Design review of a nanobody against a Streptomyces ricin B lectin domain-containing protein

This site poses a mixed chemical problem: exposed backbone along a strand edge and neighboring loops needs hydrogen-bond partners, while the aromatic, proline and aliphatic side chains nearby offer scattered nonpolar surface. The target is a ricin B lectin domain-containing protein from Streptomyces, and the binder is a 124-residue nanobody. Every structure and binding outcome here comes from computation, and none from experiment.

Target sequence: MDSADVGAAACTVKNWGYSFSYKCDDPPAYADWDGNGTTDEIFAIAPNRKIYHSWDAANGWKEMPNGGRADYTIQACWADGRRTITVSVGNGQSQGVRWSSHFNQRWIGWYKSAKCDI

Starting nanobody: QVQLQESGGGLVQAGGSLRLSCTVSGRILSTDILGWFRQAAGKGREFVAAMIWNSDIEYHTDSVKGRFTISKDSAKNTMYLQMNSLKPEDTAVYYCAHSDSGRMTPRPSGYDNWGQGTQVTVSS

In silico complex, binder last:
């Protein structure tokens, strides 16, 4: 009775000298905003369900503005001409309610929408 | 088509070290995911570590934290797994795997291409 679901295990991402612990079945989402093949920004959800992001110059992982709690990262994308991150609330990555935030001089979210759905 | 070849497995005493290599043939994009999995006898494949190719972003399961390090040599199209402080429970066939999905996943089903595997045996 000791076989753990991959989702129950803890995982670590290392990015630009920073580290973040996440649920293994909820790996971070990444963004290559300018399409040059280099990851520009990465998004993850902590065990306390707060949503964080990080980039090379961030000096660590920072909580996304405007609060918010979610269970899975879904995808980062360009939506409506804006850098956008979609997350989900609820059990299971495919069945949760989608929420998004987009960047327009600052992050403007969270709103119920599947802007970056897989 | 991407083809993968592992090497570097063998027999080692507990507390010892091994470095595994995964050489990639074919076209690989900087956003592709390369990962290490392992399969102990009678078990399913277990996620160990992964990287986004040509990035400073690496992932690992916490059970190998501080003991295993993933790295690469882009000029040789080779990914490595440095395994230190080896324990008998690390005994497994180790596989490298590739995905062009653009998203890391710990699930074997998320990887399209696999190597043949290399046996690591850690004796007590």
């Amino acid at each position: 009775m000791d076989s753990a679901d991959v989702g129950a295990a803890a995982c670590t991402v290392k990015n630009w000298g920073y580290s973040f612990s996440y649920k293994c079945d909820d790996p971070p989402a990444y963004a290559d905003w300018d399409g040059n093949g280099t990851t520009d920004e990465i998004f993850a959800i902590a065990p306390n369900r707060k949503i964080y992001h990080s980039w090379d110059a961030a000096n660590g992982w920072k909580e996304m503005p405007n609060g918010g709690r979610a269970d899975y990262t879904i995808q980062a994308c360009w939506a409506d001409g804006r850098r956008t991150i979609t997350v989900s609330v609820g059990n299971g990555q495919s069945q949760g309610v989608r929420w998004s935030s987009h960047f327009n001089q600052r992050w403007i979210g969270w709103y119920k929408s599947a802007k970056c759905d897989i | 088509q991407v083809q993968l070849q592992e090497s570097g497995g063998g027999l080692v005493q507990a507390g010892g070290s091994l470095r595994l290599s995964c050489t990639v043939s074919g076209r690989i994009l900087s956003t592709d995911i390369l990962g290490w999995f392992r399969q102990a006898a009678g078990k399913g494949r277990e996620f160990v570590a992964a990287m986004i190719w040509n990035s400073d972003i690496e992932y690992h399961t916490d059970s190998v934290k501080g003991r295993f390090t993933i790295s690469k040599d882009s000029a040789k199209n080779t990914m490595y797994l440095q395994m230190n402080s080896l324990k008998p429970e690390d005994t497994a066939v180790y596989y490298c795997a590739h995905s062009d999905s653009g998203r890391m996943t710990p699930r074997p089903s998320g990887y399209d291409n696999w190597g043949q595997g290399t046996q690591v045996t850690v004796s007590s």

Residues are numbered sequentially along each chain, without an antibody numbering scheme. In the starting model, binder E58, H60 and D62 pair backbone to backbone with target K14, T12 and A10. CDR2 lies against target W16 and Y30, and CDR3 reaches target P27, Y30, T73 and I74. Each variant is made from the parent, the best design up to that point, and is compared with it.

1. The variant with D56->G, G102->P and P106->V is predicted to bind far less tightly than the parent. In the parent, binder D56 rests on target W16, the backbone of G102 hydrogen-bonds to target Y30, and P106 lies against target P27. The variant cannot be placed reliably on the target, so its contacts offer no explanation. The starting design stays.

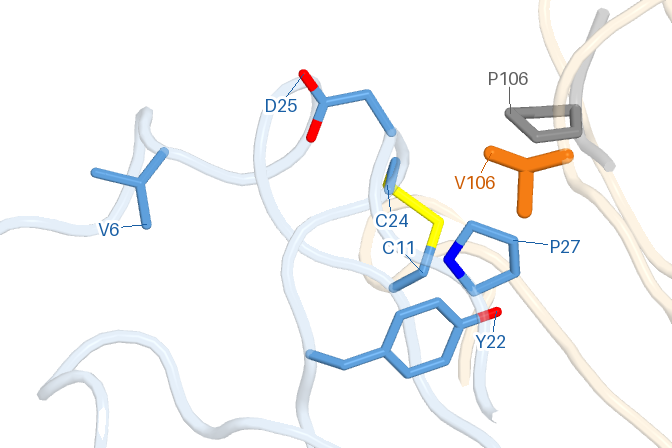
Binder P106->V is shown with the old side chain in gray, the new one in orange, and target residues including V6, C24 and P27 in blue. Each close-up shows one of several predicted models, with close polar atoms joined by dashes; the description keeps to bonds found in a majority of the models.

2. In this binder, S55->Q, G102->P and P106->V together greatly boost predicted binding. S55 has no stable partner, whereas Q55 hydrogen-bonds to the backbone of target G37 and T39 and to the T39 side chain, and lies against T38 and T39. Binder P102 makes a backbone hydrogen bond with target Y30, and V106 trades target P27 for V6 and C24. The longer reach of glutamine plausibly helps, though this variant isolates no single substitution. All three carry forward in the new parent.

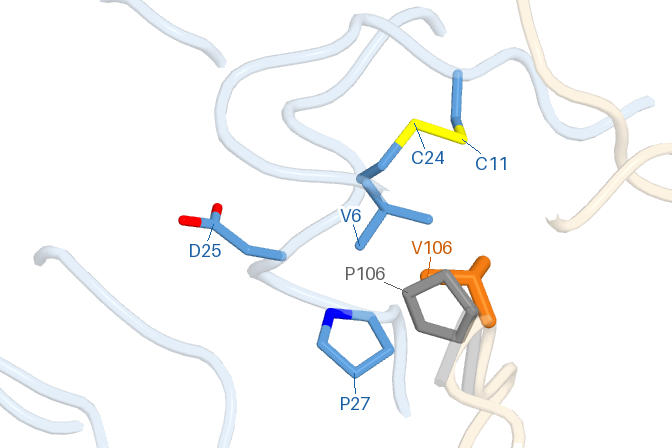
Binder P106->V is shown beside target V6, C11, C24, D25 and P27.

3. For the D100->S variant, predicted affinity declines sharply. Neither side chain at this CDR3 position holds a contact with the target. Nearby, however, binder S101 loses its hydrogen bond to target Y30, and R103 lets go of target P27 and the T73 backbone. The aspartate may support the loop's shape from within the nanobody, and it is retained.

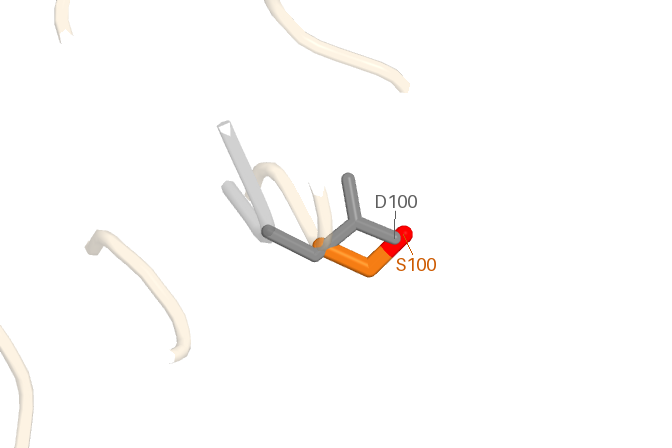
Binder D100->S is shown with no target residue near enough to draw.

4. Combining I33->L, S101->Y and V106->T is a strongly affinity-reducing change in the model. In the parent, I33 of CDR1 grazes target Y30, the S101 backbone hydrogen-bonds to that tyrosine, and V106 sits against target V6 and C24. No dependable bound structure emerges for the variant, leaving the cause unresolved. The parent stays.

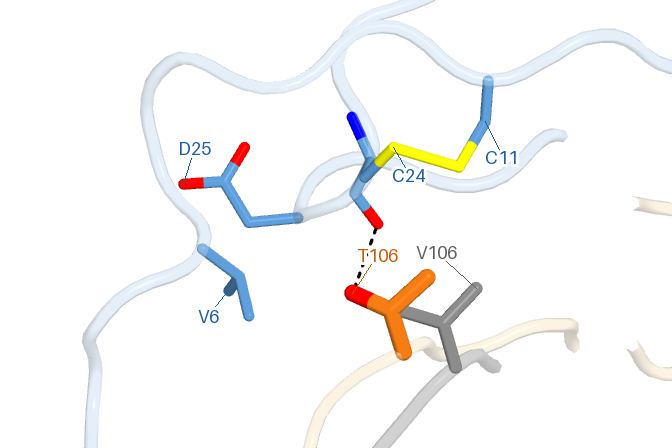
Binder V106->T is shown near target V6, C11, C24 and D25.

5. The Y59->I variant is predicted to bind more tightly than the parent. In CDR2, the parent's tyrosine contacts target V13, while isoleucine meets both V13 and Y22. Binder E58 gains a salt bridge to target K14, and R103 gains hydrogen bonds to the backbone of target P27 and I74. Binder T31 and S101 give up their bonds to target Y30, and Q55 its packing against target T39. A compact, beta-branched side chain may let the neighboring surfaces settle together. This variant becomes the parent.

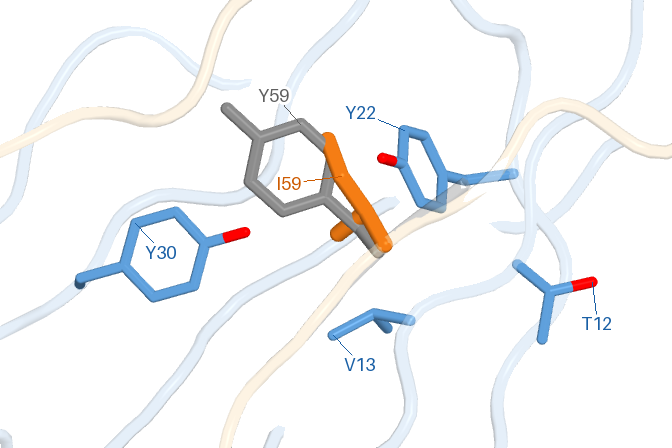
Binder Y59->I is shown among target T12, V13, Y22 and Y30.

6. In this binder, Q55->S reduces predicted binding. Restoring serine removes the contacts with target G37, T38 and T39, and binder R103 also loses its hold on target P27. This reversion isolates position 55 and supports a contribution from glutamine, probably because its amide reaches a loop that serine's hydroxyl cannot. Q55 is kept.

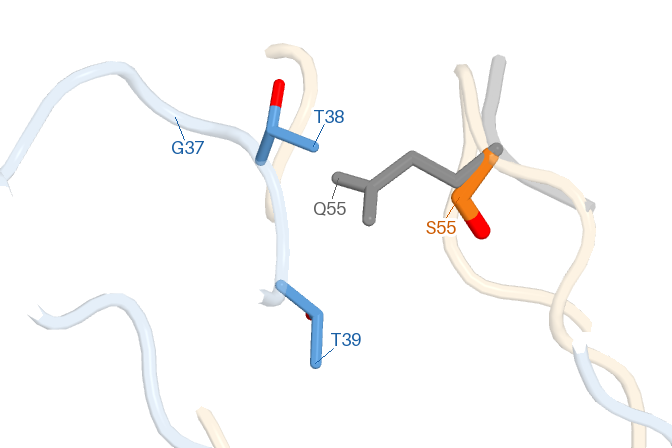
Binder Q55->S is shown facing target G37, T38 and T39.

7. For the variant with I57->H, M104->F and R107->N, computed affinity falls steeply. The parent's I57 nestles among target N15, W16, Y30, T39 and I42, while M104 leans on target Y30 and R107 only skims target D25. Polar histidine may suit the recess around position 57 poorly, but with three substitutions and no trustworthy pose, that remains a guess. None is kept.

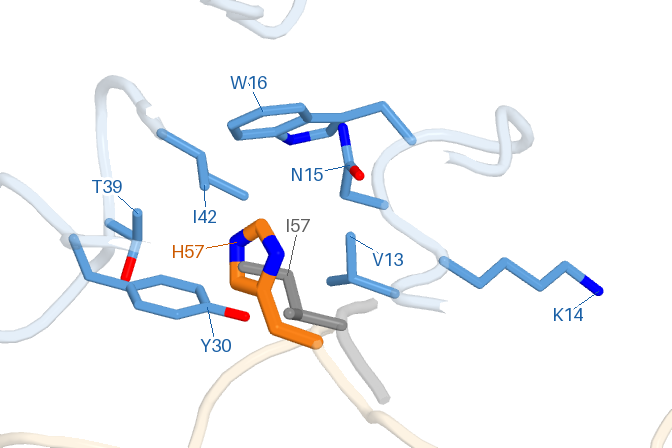
Binder I57->H is shown with target residues including N15, W16, Y30, T39 and I42.

8. I59->T is a roughly affinity-neutral change in the modelled complex. Threonine keeps the contact with target V13, replaces packing against Y22 with a hydrogen bond, and also bonds to the target T12 backbone. These gains may offset the loss of binder E58's salt bridge and of R103's contacts with target P27. Threonine shares isoleucine's beta branching, suggesting that shape matters here. The parent keeps I59.

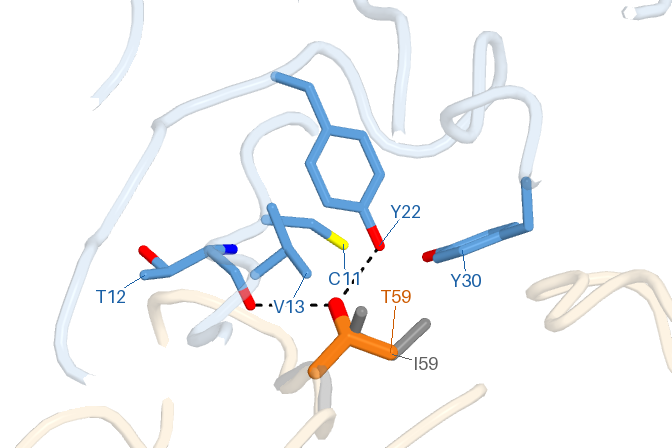
Binder I59->T is shown with target residues including T12, V13 and Y22.

9. The D56->W variant is expected to bind less tightly than the parent. This CDR2 position keeps its backbone hydrogen bond with target W16, but the new indole does not pack against that residue as aspartate does. The salt bridge from binder E58 to target K14 also disappears, although variant 8 tolerates that loss. The bulky ring seems to find no useful surface, and D56 stays.

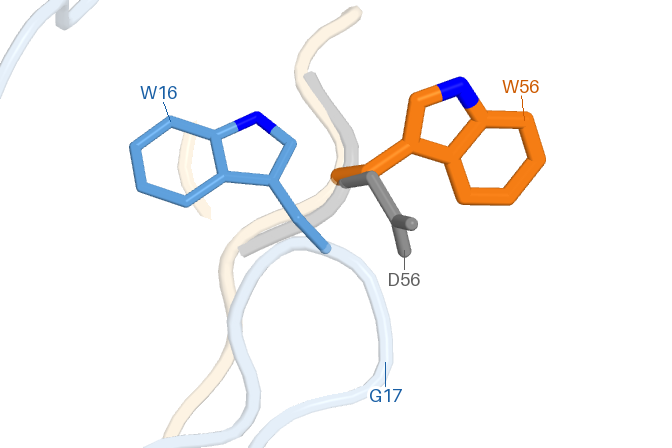
Binder D56->W is shown next to target W16 and G17.

10. Together, D56->L, I57->V and R103->Y greatly reduce predicted binding. In the parent, D56 and I57 both contact target W16, and R103 hydrogen-bonds to the backbone of target P27, P28, T73 and I74. Tyrosine cannot reproduce arginine's spread of hydrogen-bond donors, which may contribute, but the variant's placement is too uncertain to separate the three effects. The parent is unchanged.

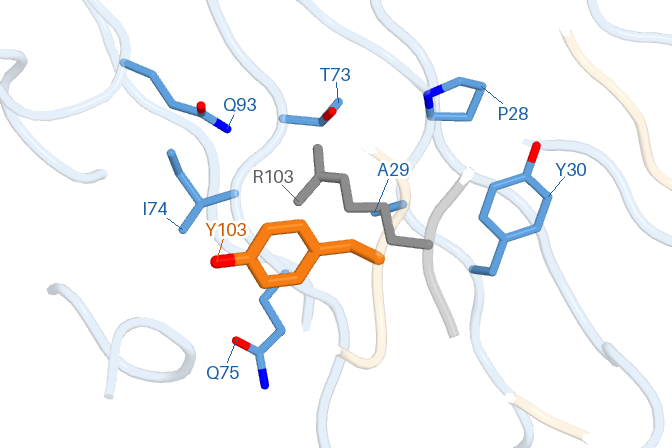
Binder R103->Y is shown with target residues including P28, Y30, T73 and I74.

11. With I52->L, D56->E and I59->L, predicted affinity drops a long way. Binder position 52 leaves target Y30 and only brushes T39, and E58 loses its salt bridge. E56 preserves the contacts with target W16, while L59 retains target V13 and Y22 and adds P28. The leucines, which branch farther from the backbone than isoleucine, may fit CDR2 less well, though neither is tested alone. The parent stands.

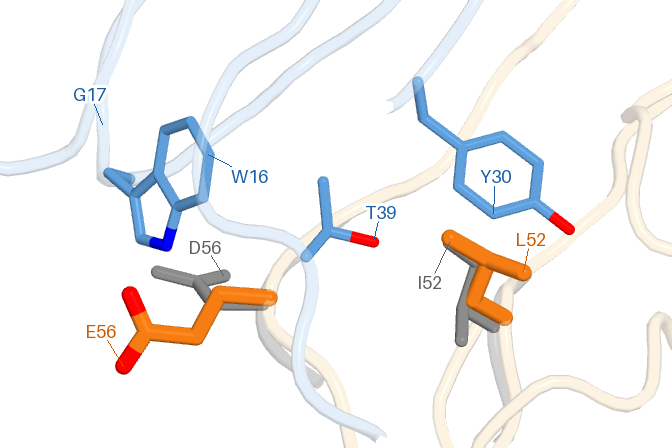
Binder D56->E and I52->L are shown with target W16, G17, Y30 and T39.

12. V106->Y is computed to be about neutral for affinity. Valine at this CDR3 position rests against target C24, and tyrosine keeps that contact while extending to D25. There appears to be room for a ring, but little reward for the added surface. V106 remains.

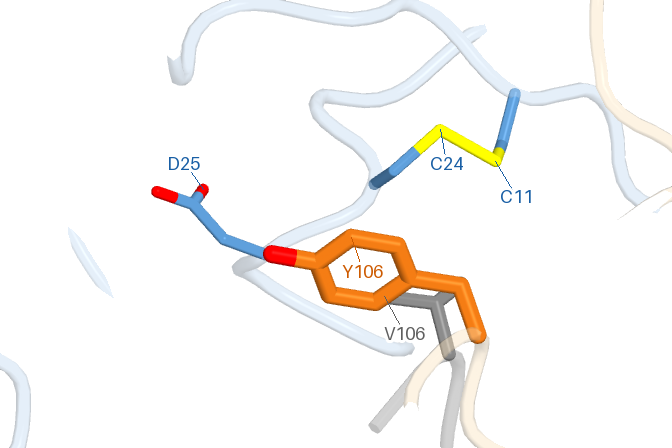
Binder V106->Y is shown beside target C11, C24 and D25.

13. The variant with D56->N, I59->Y and V106->P is predicted to bind much less tightly than the parent. N56 keeps the backbone bond to target W16 but loses the packing, and binder E58 loses its salt bridge. Yet Y59 adds contacts with target P28 and Y30, and P106 adds target P27, so a broader footprint does not ensure a better prediction. The result agrees with the preference for isoleucine in variant 5, without showing each substitution's share. None carries forward.

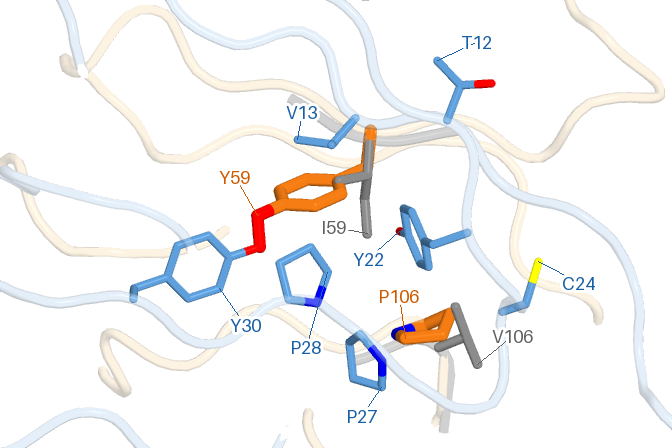
Binder I59->Y and V106->P are shown with target residues including V13, Y22, C24, P27 and Y30.

14. In this binder, D56->E leaves predicted binding essentially unaltered. Glutamate keeps the negative charge, the backbone hydrogen bond with target W16 and the packing against it. Its tolerance here suggests that the loss in variant 11 involves one or both leucines. The parent retains D56.

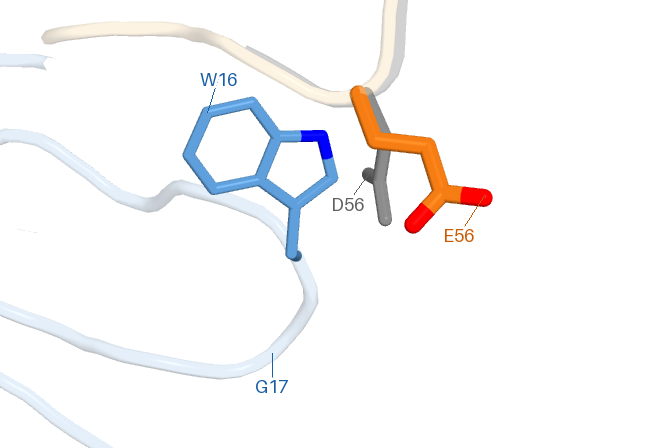
Binder D56->E is shown alongside target W16 and G17.

15. For the P102->I variant, predicted affinity holds about steady. Both residues make only glancing contact with target Y30. Proline's ring therefore seems dispensable at this CDR3 position in the current parent, but isoleucine offers no clear advantage and is not adopted.

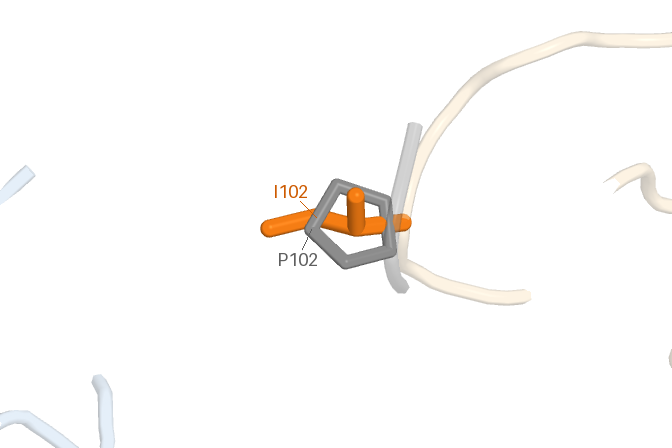
Binder P102->I is shown without target residues, as none is close enough to draw.

16. The combination of I52->A, D56->N and I59->Y is predicted to be strongly affinity-reducing. A52 no longer reaches target Y30, N56 exchanges its hold on target W16 for faint contact with K14 and N15, and Y59 meets target V13 and P28 but not Y22. Binder I57 also separates from target W16, E58 from its packing on target K14, and T31 from target G37. This suggests a general loosening around CDR2 that cannot be assigned to one substitution. The parent stays.

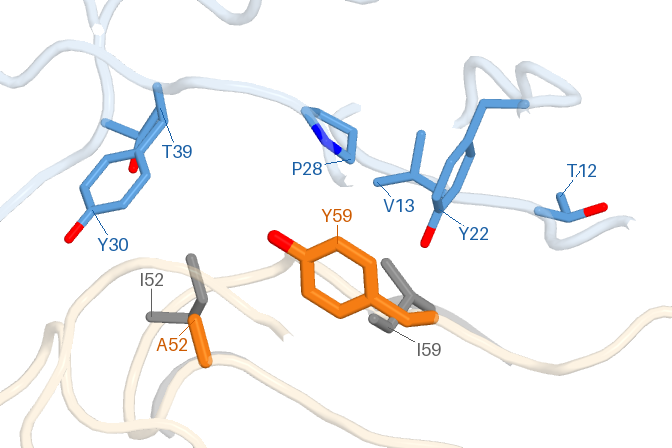
Binder I59->Y and I52->A are shown with target residues including V13, Y22, P28 and Y30.

17. The variant with D56->Y, I57->T and R103->M is expected to bind far more weakly than the parent. It alters two residues that lie against target W16, and methionine lacks the side-chain donors with which arginine engages the target backbone around P27 and T73. No reliable pose is found. As in variant 10, which changes the same positions, the individual costs are unknown, and nothing is carried forward.

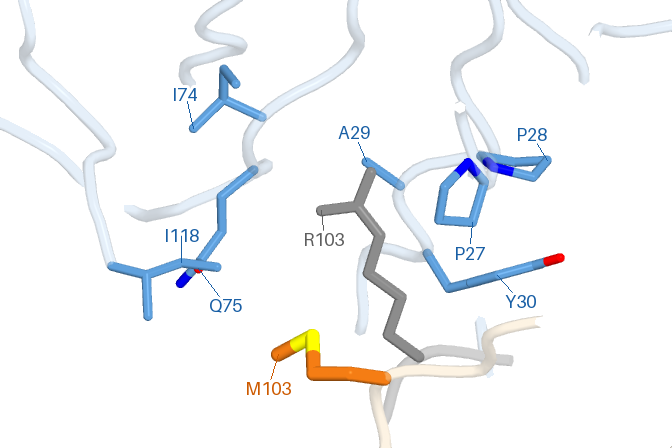
Binder R103->M is shown with the variant laid onto the parent's pose, near target residues including P27, P28, Y30 and I74.

18. In this binder, T31->H, Q55->Y and I57->K sharply reduce predicted binding. The nanobody adopts a different pose. H31 moves from target G37 to D32 and T39, while Y55 gives up the bonds to the target's loop backbone, meeting Y30 and still bonding to T39. K57 leaves the recess by target W16 for the region around P27 and T73, which binder R103 occupies in the parent. A charge in that recess may be unfavorable enough to prompt the shift, but lysine is not tested alone. The parent is retained.

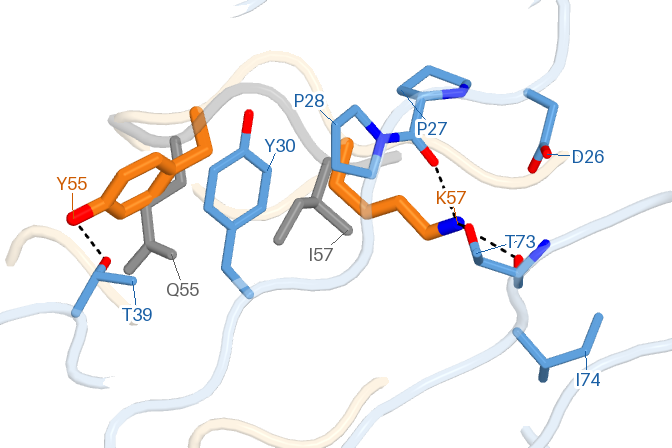
Binder I57->K and Q55->Y are shown with the parent laid onto the new pose, near target residues including P27, Y30, T39 and T73.

The best design overall is variant 5, which carries S55->Q, Y59->I, G102->P and P106->V. It is predicted to bind far better than the starting nanobody, and its interface is modelled with confidence.

Final nanobody: QVQLQESGGGLVQAGGSLRLSCTVSGRILSTDILGWFRQAAGKGREFVAAMIWNQDIEIHTDSVKGRFTISKDSAKNTMYLQMNSLKPEDTAVYYCAHSDSPRMTVRPSGYDNWGQGTQVTVSS

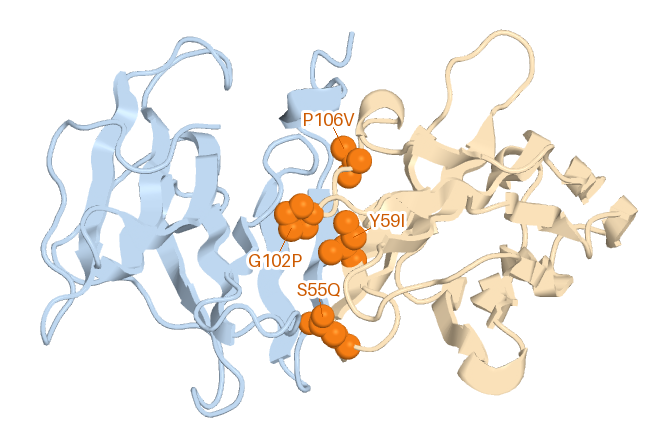
The whole final complex is shown with the target in pale blue, the binder in pale orange, and side chains that differ from the start as orange spheres.

The predictions favor a binder that pairs its backbone with the target's strand edge and adjoining loop, through binder D56, E58, H60 and D62 opposite target W16, K14, T12 and A10. The clearest side-chain preferences are in CDR2. Position 55 does better with glutamine, which reaches the target loop from G37 to T39, than with serine. Position 59 favors a compact, beta-branched residue, isoleucine or threonine, against target V13 and Y22, and position 56 accepts either acidic residue beside target W16. In CDR3, D100 is worth keeping despite having no steady target contact.

The models also support isoleucine at binder position 52 against target Y30, isoleucine at 57 in the recess by target W16, and arginine at 103 donating to target backbone carbonyls, although these positions change only in combinations. Binder positions 102 and 106 are more permissive, accepting isoleucine and tyrosine respectively. The predictions argue against serine at 55 or 100, tryptophan at 56 and tyrosine at 59, and, with less certainty about the cause, against combinations that replace I52, I57 or R103.